Designing a minibinder against a DUF7831 domain-containing protein

The binder covers a largely hydrophobic helical surface, along with neighboring loops that carry both nonpolar and charged side chains, on a DUF7831 domain-containing protein from Hyphomicrobiales. It is 63 residues long and meets this surface with two helices and a C-terminal tail.

Target sequence: MPIRRETYITRQMLQNEPDTLFVFSDTLIGKGSDGHAQEMRGEPNAVGIPTKKLPTMDPSAFFVDGDEGFFLLAAEPPFRRLTTHLQAGGIVVWPAAGIGTGAADLQTRAPIIWARLERAREILFAWQ

Starting binder: MSEETKKKIEKFKKLMKQFQKFLKILRKYYEKEGGDPKELEEDIEKWRKKLQKVAKSEDFPLI

Predicted starting complex, target first:
Amino acid sequence: MPIRRETYITRQMLQNEPDTLFVFSDTLIGKGSDGHAQEMRGEPNAVGIPTKKLPTMDPSAFFVDGDEGFFLLAAEPPFRRLTTHLQAGGIVVWPAAGIGTGAADLQTRAPIIWARLERAREILFAWQ
Amino acid sequence: MSEETKKKIEKFKKLMKQFQKFLKILRKYYEKEGGDPKELEEDIEKWRKKLQKVAKSEDFPLI
Repeated sequence: MPIRRETYITRQMLQNEPDTLFVFSDTLIGKGSDGHAQEMRGEPNAVGIPTKKLPTMDPSAFFVDGDEGFFLLAAEPPFRRLTTHLQAGGIVVWPAAGIGTGAADLQTRAPIIWARLERAREILFAWQ
Repeated sequence: MSEETKKKIEKFKKLMKQFQKFLKILRKYYEKEGGDPKELEEDIEKWRKKLQKVAKSEDFPLI
């Protein structure tokens, strides 16, 4: 399957499969160790989708629906990279728990952004 | 000015307001965390360049 679902993603997996892209929930500044970011950040085949603005638990660090345009601007490059990779016959690993589902909790905090993210994921998965 | 162009300008104005709000939050984050001012300026410039690219693009890349 060109899109794999993995419950646990380790840095060793990324290093063992350098031609596979692995997706994680990221921030707008490429910092933080929440969720899979600790295992994946820094690897050339790690693809971060920003689901929080900053790597803190402060209310201001989370996306809300008033941030929709900024979220879409930030999310476009990683989704473009994933789409291009799939179109070339590559493999993408999407975490089984999903993107934006941990501390970011987009479904609750930013339901409009969540809907946009889920639509983008559906389109990406349809490339199979 | 066409209706399509007016809509793009309004979307860009909204995006700029969101960016200004983010800058305030980002500066507070770096201040609180004792972050490197050079890294702060790099983050700001990265996002400023992305916004400039959107302002010049006819294909605003919304997903």

All structures and outcomes here are computed rather than measured, with each effect taken from a comparison of scores for predicted interfaces. Each variant is made from the working design, the best binder so far, and judged against it. Every swap is in the binder.

What happens on changing leucine 15 to tryptophan in the first helix?

Prediction: The variant is far inferior by the score. Leu15 rests against the target's Gly69, Phe70 and Leu73, whereas tryptophan reaches only Gly69. The binder's Gln18 also loses its hydrogen bonds to the backbone of Gly69 and Phe70, suggesting that the large ring disturbs a close fit.

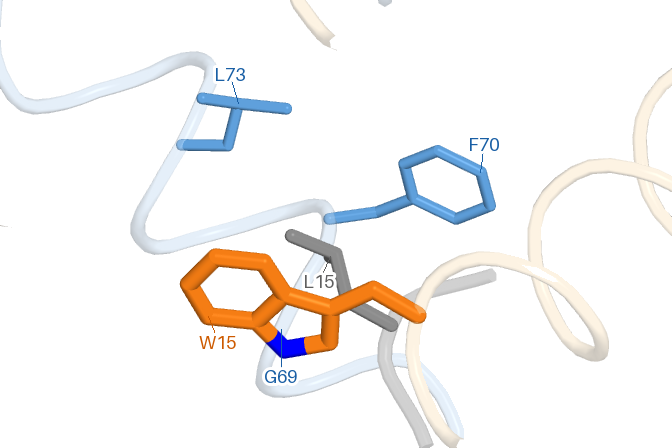
Leucine 15 to tryptophan, with the old side chain in gray, the new one in orange, and target residues Gly69, Phe70 and Leu73 in blue. Only one of the repeated predictions is pictured each time, with dashes for its possible hydrogen bonds; the description keeps to bonds found in a majority of the models.

What about tryptophan 47 to valine in the second helix, together with proline 61 to asparagine in the tail?

Prediction: The pair is expected to reduce affinity. Trp47 hydrogen-bonds to the backbone of the target's Leu28 and lies against Leu28, Phe70, Leu73 and Ala74. Valine keeps only Phe70. Binder position 61 has no lasting contact before or after, so the lost ring is the likelier cause, though the swaps are not separated.

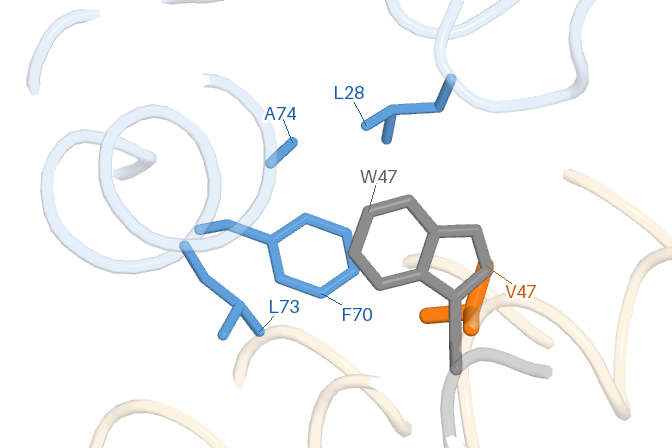
Tryptophan 47 to valine, beside target Leu28, Phe70, Leu73 and Ala74.

How does glutamine 18 to leucine fare in the first helix?

Prediction: It is inferior by the score. Gln18 hydrogen-bonds to the target backbone at Gly66, Gly69 and Phe70, where a loop enters a helix. Leucine still touches the target's Asp67 and Phe70, but its side chain cannot form those bonds, which probably accounts for the decline.

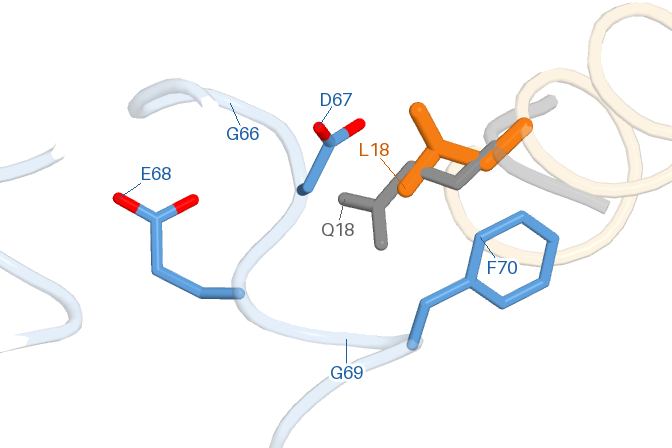
Glutamine 18 to leucine, with target residues Gly66 through Phe70.

What follows from swapping leucine 62 to lysine in the tail?

Prediction: This variant is superior by the score and becomes the working design. Leu62 only grazes the target's Arg116, and lysine only grazes its Glu76. Elsewhere, the binder's Pro61 settles against target Leu72 and Leu73, and its Lys50 meets Leu73 too. The gain may come from a better-seated tail, perhaps helped by a positive charge near Glu76.

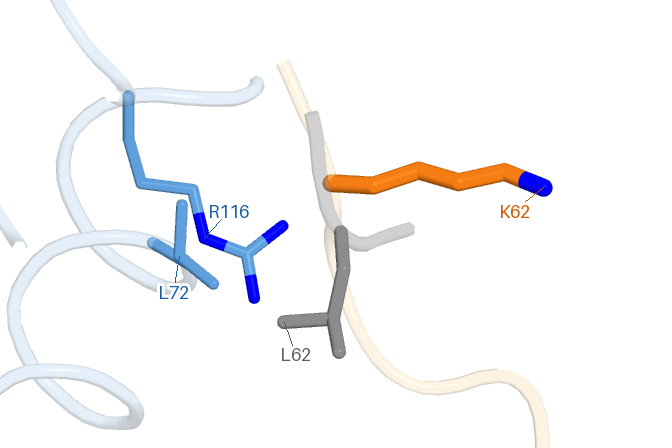
Leucine 62 to lysine, with target Leu72 and Arg116.

What does lysine 50 to isoleucine do in the second helix?

Prediction: The swap is expected to reduce affinity. Both side chains lie against the target's Leu73, and the binder's Gln18 even adds packing against target Phe70. The contacts do not explain this result.

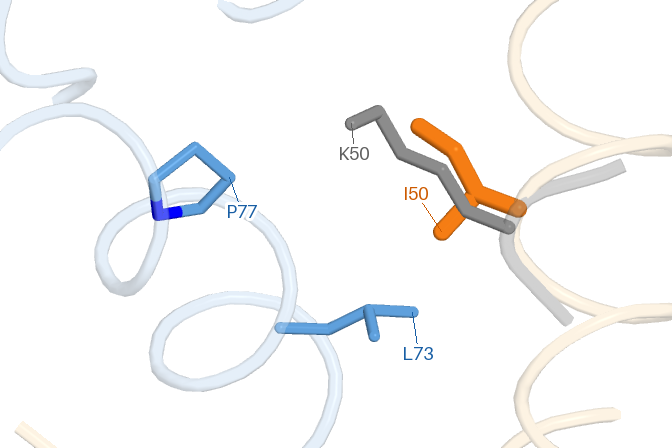
Lysine 50 to isoleucine, near target Leu73 and Pro77.

How do glutamine 18 to glutamate and isoleucine 25 to valine act together in the first helix?

Prediction: They are expected to enhance affinity, and both join Lys62 in the working design. Glu18 keeps the hydrogen bonds to the target backbone at Gly69 and Phe70, though not at Gly66. Val25 touches target Leu54 and Ser60, as isoleucine does. A negative charge generally suits the exposed backbone NH groups at the start of a helix, which offers a plausible reason, but neither swap can be credited alone.

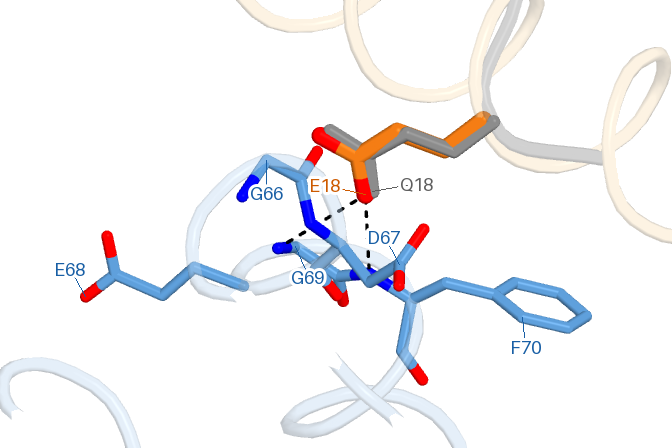
Glutamine 18 to glutamate, with target residues Gly66 through Phe70.

What is the effect of leucine 15 to isoleucine?

Prediction: By the score, the variant is inferior. Either residue contacts the target's Gly69 and Phe70, so the contacts give no clear reason. Taken with the tryptophan result, this hints that the site prefers leucine's particular shape.

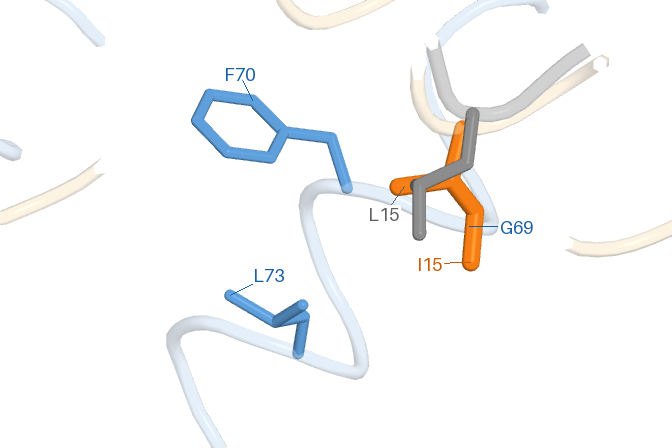
Leucine 15 to isoleucine, beside target Gly69, Phe70 and Leu73.

How does the design respond to changing lysine 50 to phenylalanine?

Prediction: This is expected to reduce affinity greatly. The ring keeps lysine's contact with target Leu73 and adds Pro77, but the binder's Trp47 loses its hydrogen bond to the backbone of target Leu28. Bulk may unsettle that neighbor. Since isoleucine also falls short, the position seems better served by a flexible, charged side chain.

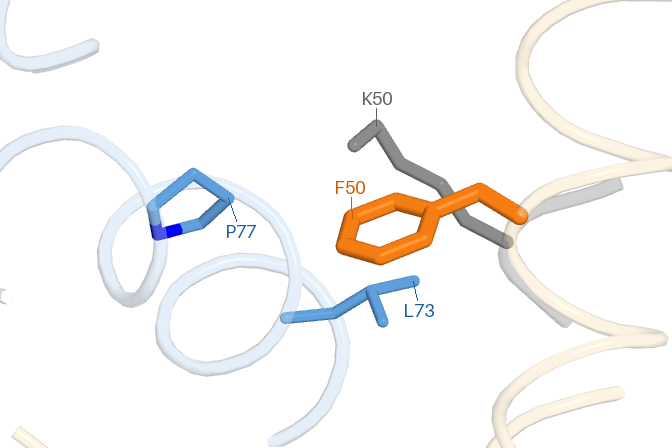
Lysine 50 to phenylalanine, with target Leu73 and Pro77.

What comes of phenylalanine 22 to histidine in the first helix?

Prediction: The result is far inferior by the score. Phe22 sits among the target's Leu28, Lys53 and Phe70, and histidine lets go of Lys53. The binder's Tyr30 and Trp47 lose their hydrogen bonds to the target, and its Asp43 leaves target Ile29. A smaller, more polar ring apparently supports this hydrophobic center less well.

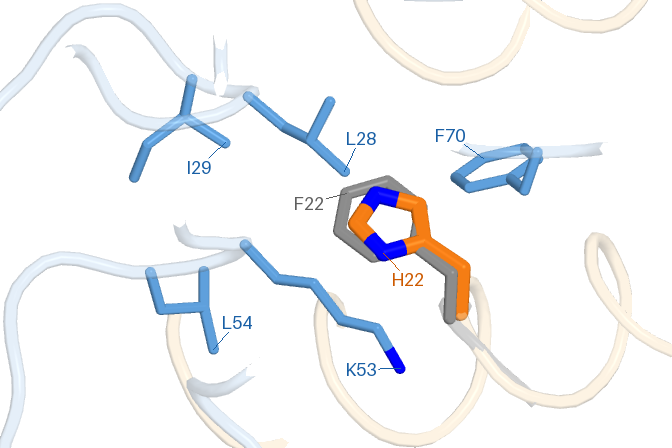
Phenylalanine 22 to histidine, among target Leu28, Ile29, Lys53, Leu54 and Phe70.

What if the swap is glutamate 18 to asparagine?

Prediction: It is expected to reduce affinity sharply. Asparagine bonds to the target backbone at Gly66 instead of Gly69 and Phe70. The salt bridge from binder Lys21 to target Asp67 also disappears, as does the bond from binder Tyr30 to target Lys31. Asparagine is one carbon shorter than glutamate or glutamine, so reach seems to matter along with polarity.

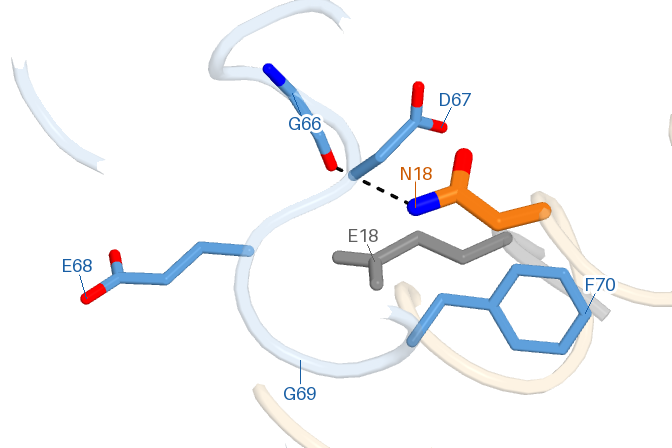
Glutamate 18 to asparagine, with target residues Gly66 through Phe70.

How does lysine 14 to isoleucine turn out in the first helix?

Prediction: The variant is about level by the score and is not carried forward. Lys14 hydrogen-bonds to the backbone of target Gly66, while isoleucine finds no stable partner. That bond at the rim appears to contribute little.

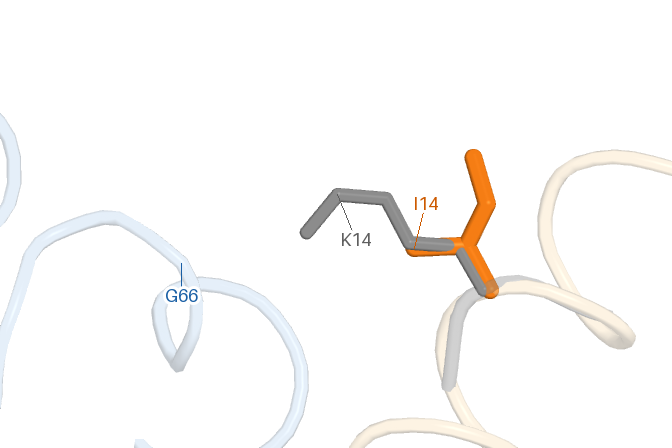
Lysine 14 to isoleucine, near target Gly66.

What happens when leucine 26 to phenylalanine is paired with tyrosine 29 to leucine in the first helix?

Prediction: The pair is far inferior by the score. In the working design, Tyr29 spreads across the target's Ile29, Leu54, Pro55 and Thr56, while Leu26 just brushes Ile29 and Leu54. The variant cannot be placed reliably on the target, so its contacts are unknown. Losing the tyrosine ring, crowding at position 26, or both could be responsible.

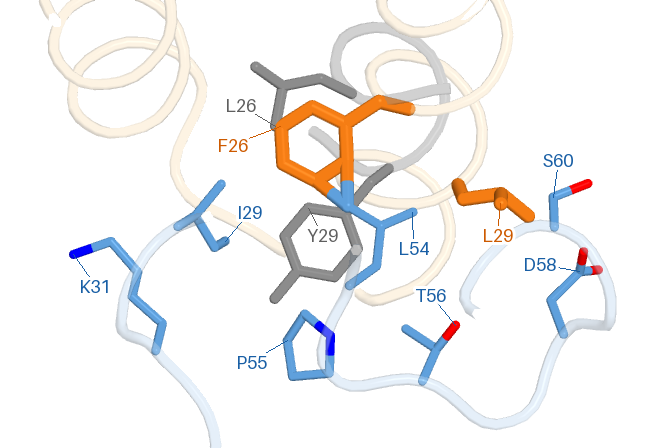
Tyrosine 29 to leucine and leucine 26 to phenylalanine, with target residues including Ile29, Leu54, Pro55 and Thr56.

What about phenylalanine 22 to proline, with aspartate 43 to isoleucine in the second helix?

Prediction: Together they are expected to reduce affinity greatly. Proline keeps target Phe70 but loses Leu28 and Lys53, and the binder's Leu15 comes away from target Gly69 and Phe70. Ile43 touches target Ile29 just as aspartate does. Proline removes an aromatic ring and tends to disrupt helices, making it the likelier cause, although its effect is not isolated.

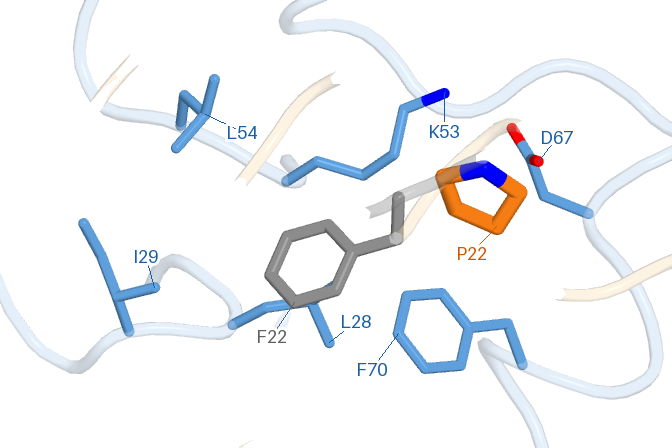
Phenylalanine 22 to proline, with target residues including Leu28, Lys53 and Phe70.

What does lysine 21 to glutamate do in the first helix?

Prediction: Affinity is expected to stay about the same, and the working design keeps lysine. Lys21 forms a salt bridge with target Asp67 but also lies near the positive charge of target Lys53. Glutamate holds no steady contact, so the lost attraction and the relieved repulsion may cancel.

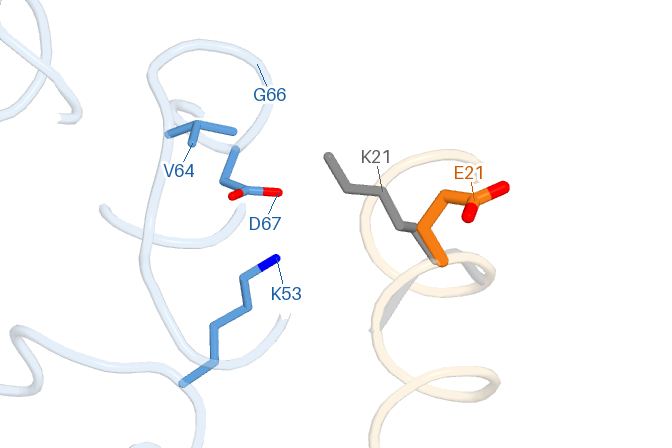
Lysine 21 to glutamate, with target Lys53, Val64, Gly66 and Asp67.

How do valine 54 to alanine in the second helix and isoleucine 63 to valine at the tail's end fare together?

Prediction: The combination is inferior by the score. Ile63 nestles among the target's Phe71, Leu72, Ala75, Glu76, Phe79, Arg116 and Ala120, of which valine retains only Ala75 and Phe79. Binder position 54 skims target Leu73 either way, while the binder's Trp47 loses touch with it. An underfilled pocket at the tail is a reasonable inference, though both swaps may contribute.

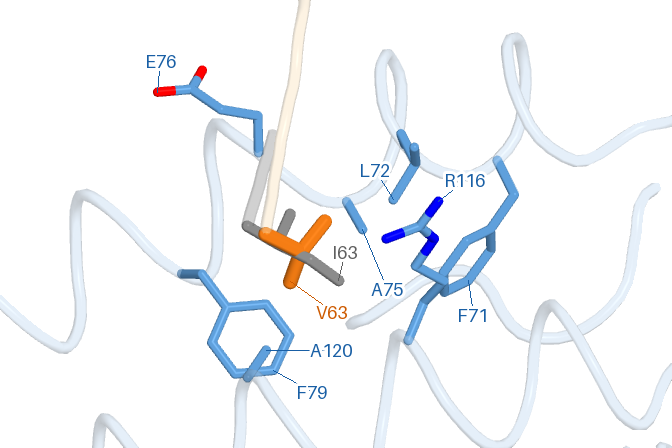
Isoleucine 63 to valine, among target Phe71, Leu72, Ala75, Glu76, Phe79, Arg116 and Ala120.

What results from tyrosine 29 to leucine combined with proline 61 to glutamate?

Prediction: The score puts this variant far below the working design. The swaps remove the ring that covers target Ile29, Leu54, Pro55 and Thr56, and the proline that rests on target Leu72, Leu73 and Glu76. No trustworthy binding arrangement emerges. Both variants with leucine at binder position 29 share this problem, which points to the tyrosine, but each includes another swap.

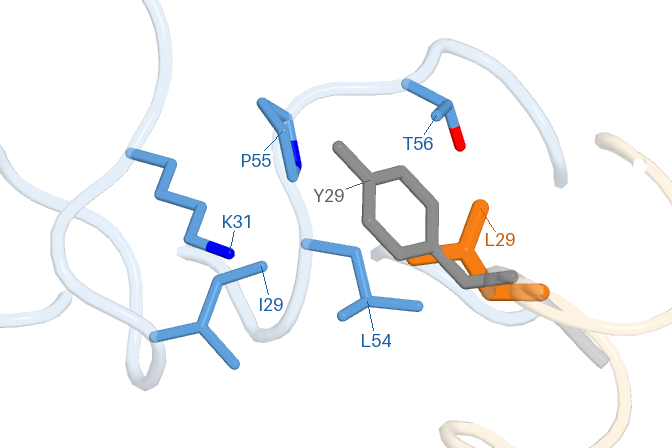
Tyrosine 29 to leucine, with target Ile29, Lys31, Leu54, Pro55 and Thr56.

And arginine 27 to lysine in the first helix, alongside tryptophan 47 to valine?

Prediction: This pair is far inferior by the score. Neither residue at binder position 27 engages the target steadily. Valine again keeps only target Phe70, giving up Leu28, Leu73 and Ala74, and the binder's Glu18 loses its bond to target Gly69. The repeated pattern suggests that valine is too small for this site.

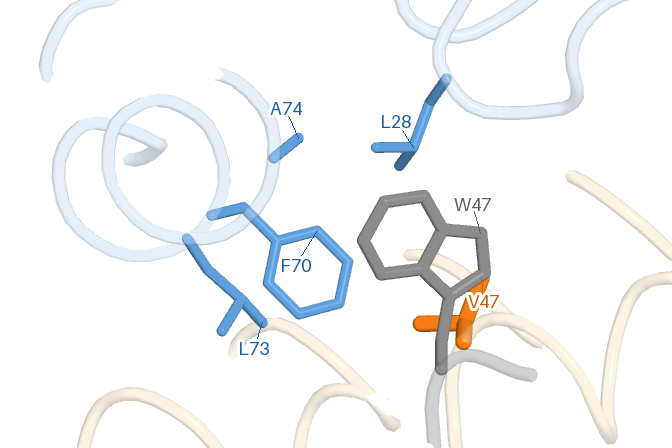
Tryptophan 47 to valine, with target Leu28, Phe70, Leu73 and Ala74.

What is the effect of tryptophan 47 to tyrosine?

Prediction: The swap is expected to enhance affinity and enters the working design. Tyrosine preserves the hydrogen bond to the backbone of target Leu28 and the packing against Leu28, Phe70 and Ala74, dropping only Leu73. Unlike valine, it offers both an aromatic face and a hydrogen-bond donor, which probably lets it fill tryptophan's role. The contacts do not show why it does better.

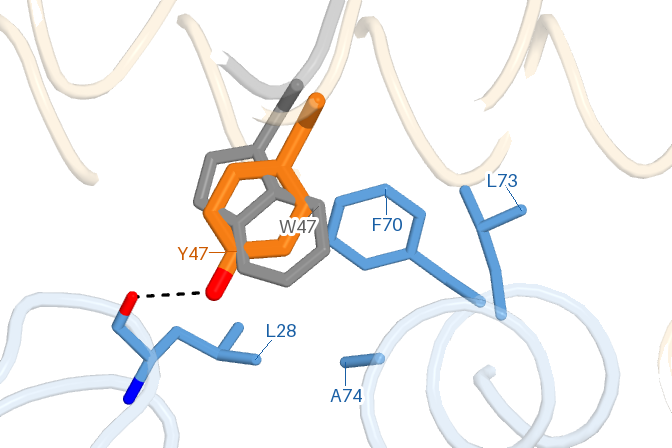
Tryptophan 47 to tyrosine, beside target Leu28, Phe70, Leu73 and Ala74.

The best design overall carries glutamine 18 to glutamate, isoleucine 25 to valine, tryptophan 47 to tyrosine and leucine 62 to lysine. It is far superior to the starting binder by the score, and its interface is predicted with confidence.

Final binder: MSEETKKKIEKFKKLMKEFQKFLKVLRKYYEKEGGDPKELEEDIEKYRKKLQKVAKSEDFPKI

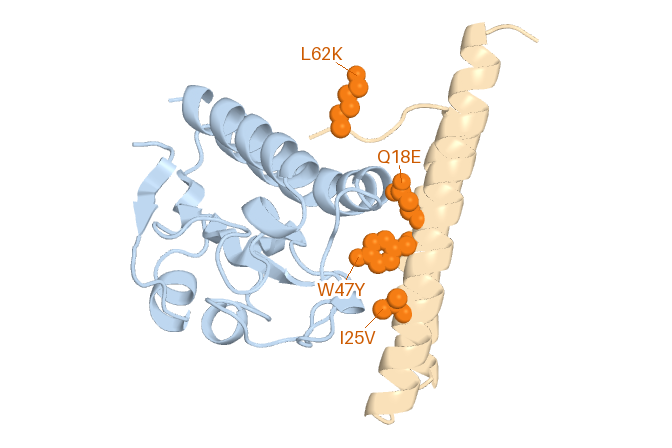
The whole final complex, with the target in pale blue, the binder in pale orange, and side chains that differ from the start as orange spheres.

What does this target want from a binder?

The predictions favor an aromatic center, with the binder's Phe22 and Tyr47 against target Leu28 and Phe70, and Tyr47 also bonding to the Leu28 backbone. On one side, binder Tyr29 covers the target loop around Leu54 and Pro55. On the other, binder Leu15 fits against target Gly69 and Phe70, and position 18 calls for a polar side chain long enough to reach their backbone, with glutamate in the best design. In the tail, the favored arrangement has Pro61 on the target helix, lysine at 62, and Ile63 filling the pocket near target Phe71 and Phe79.

The predictions argue against tryptophan or isoleucine at binder position 15, a nonpolar or shorter residue at 18, histidine at 22, and hydrophobic replacements for Lys50. With less certainty, because the swaps come in pairs, they also discourage proline at 22 and smaller aliphatic residues at 29, 47 and 63. Binder positions 14 and 21 tolerate the swaps tried. Throughout, the favored designs keep the aromatic packing and the hydrogen bonds to the target backbone at Leu28, Gly69 and Phe70.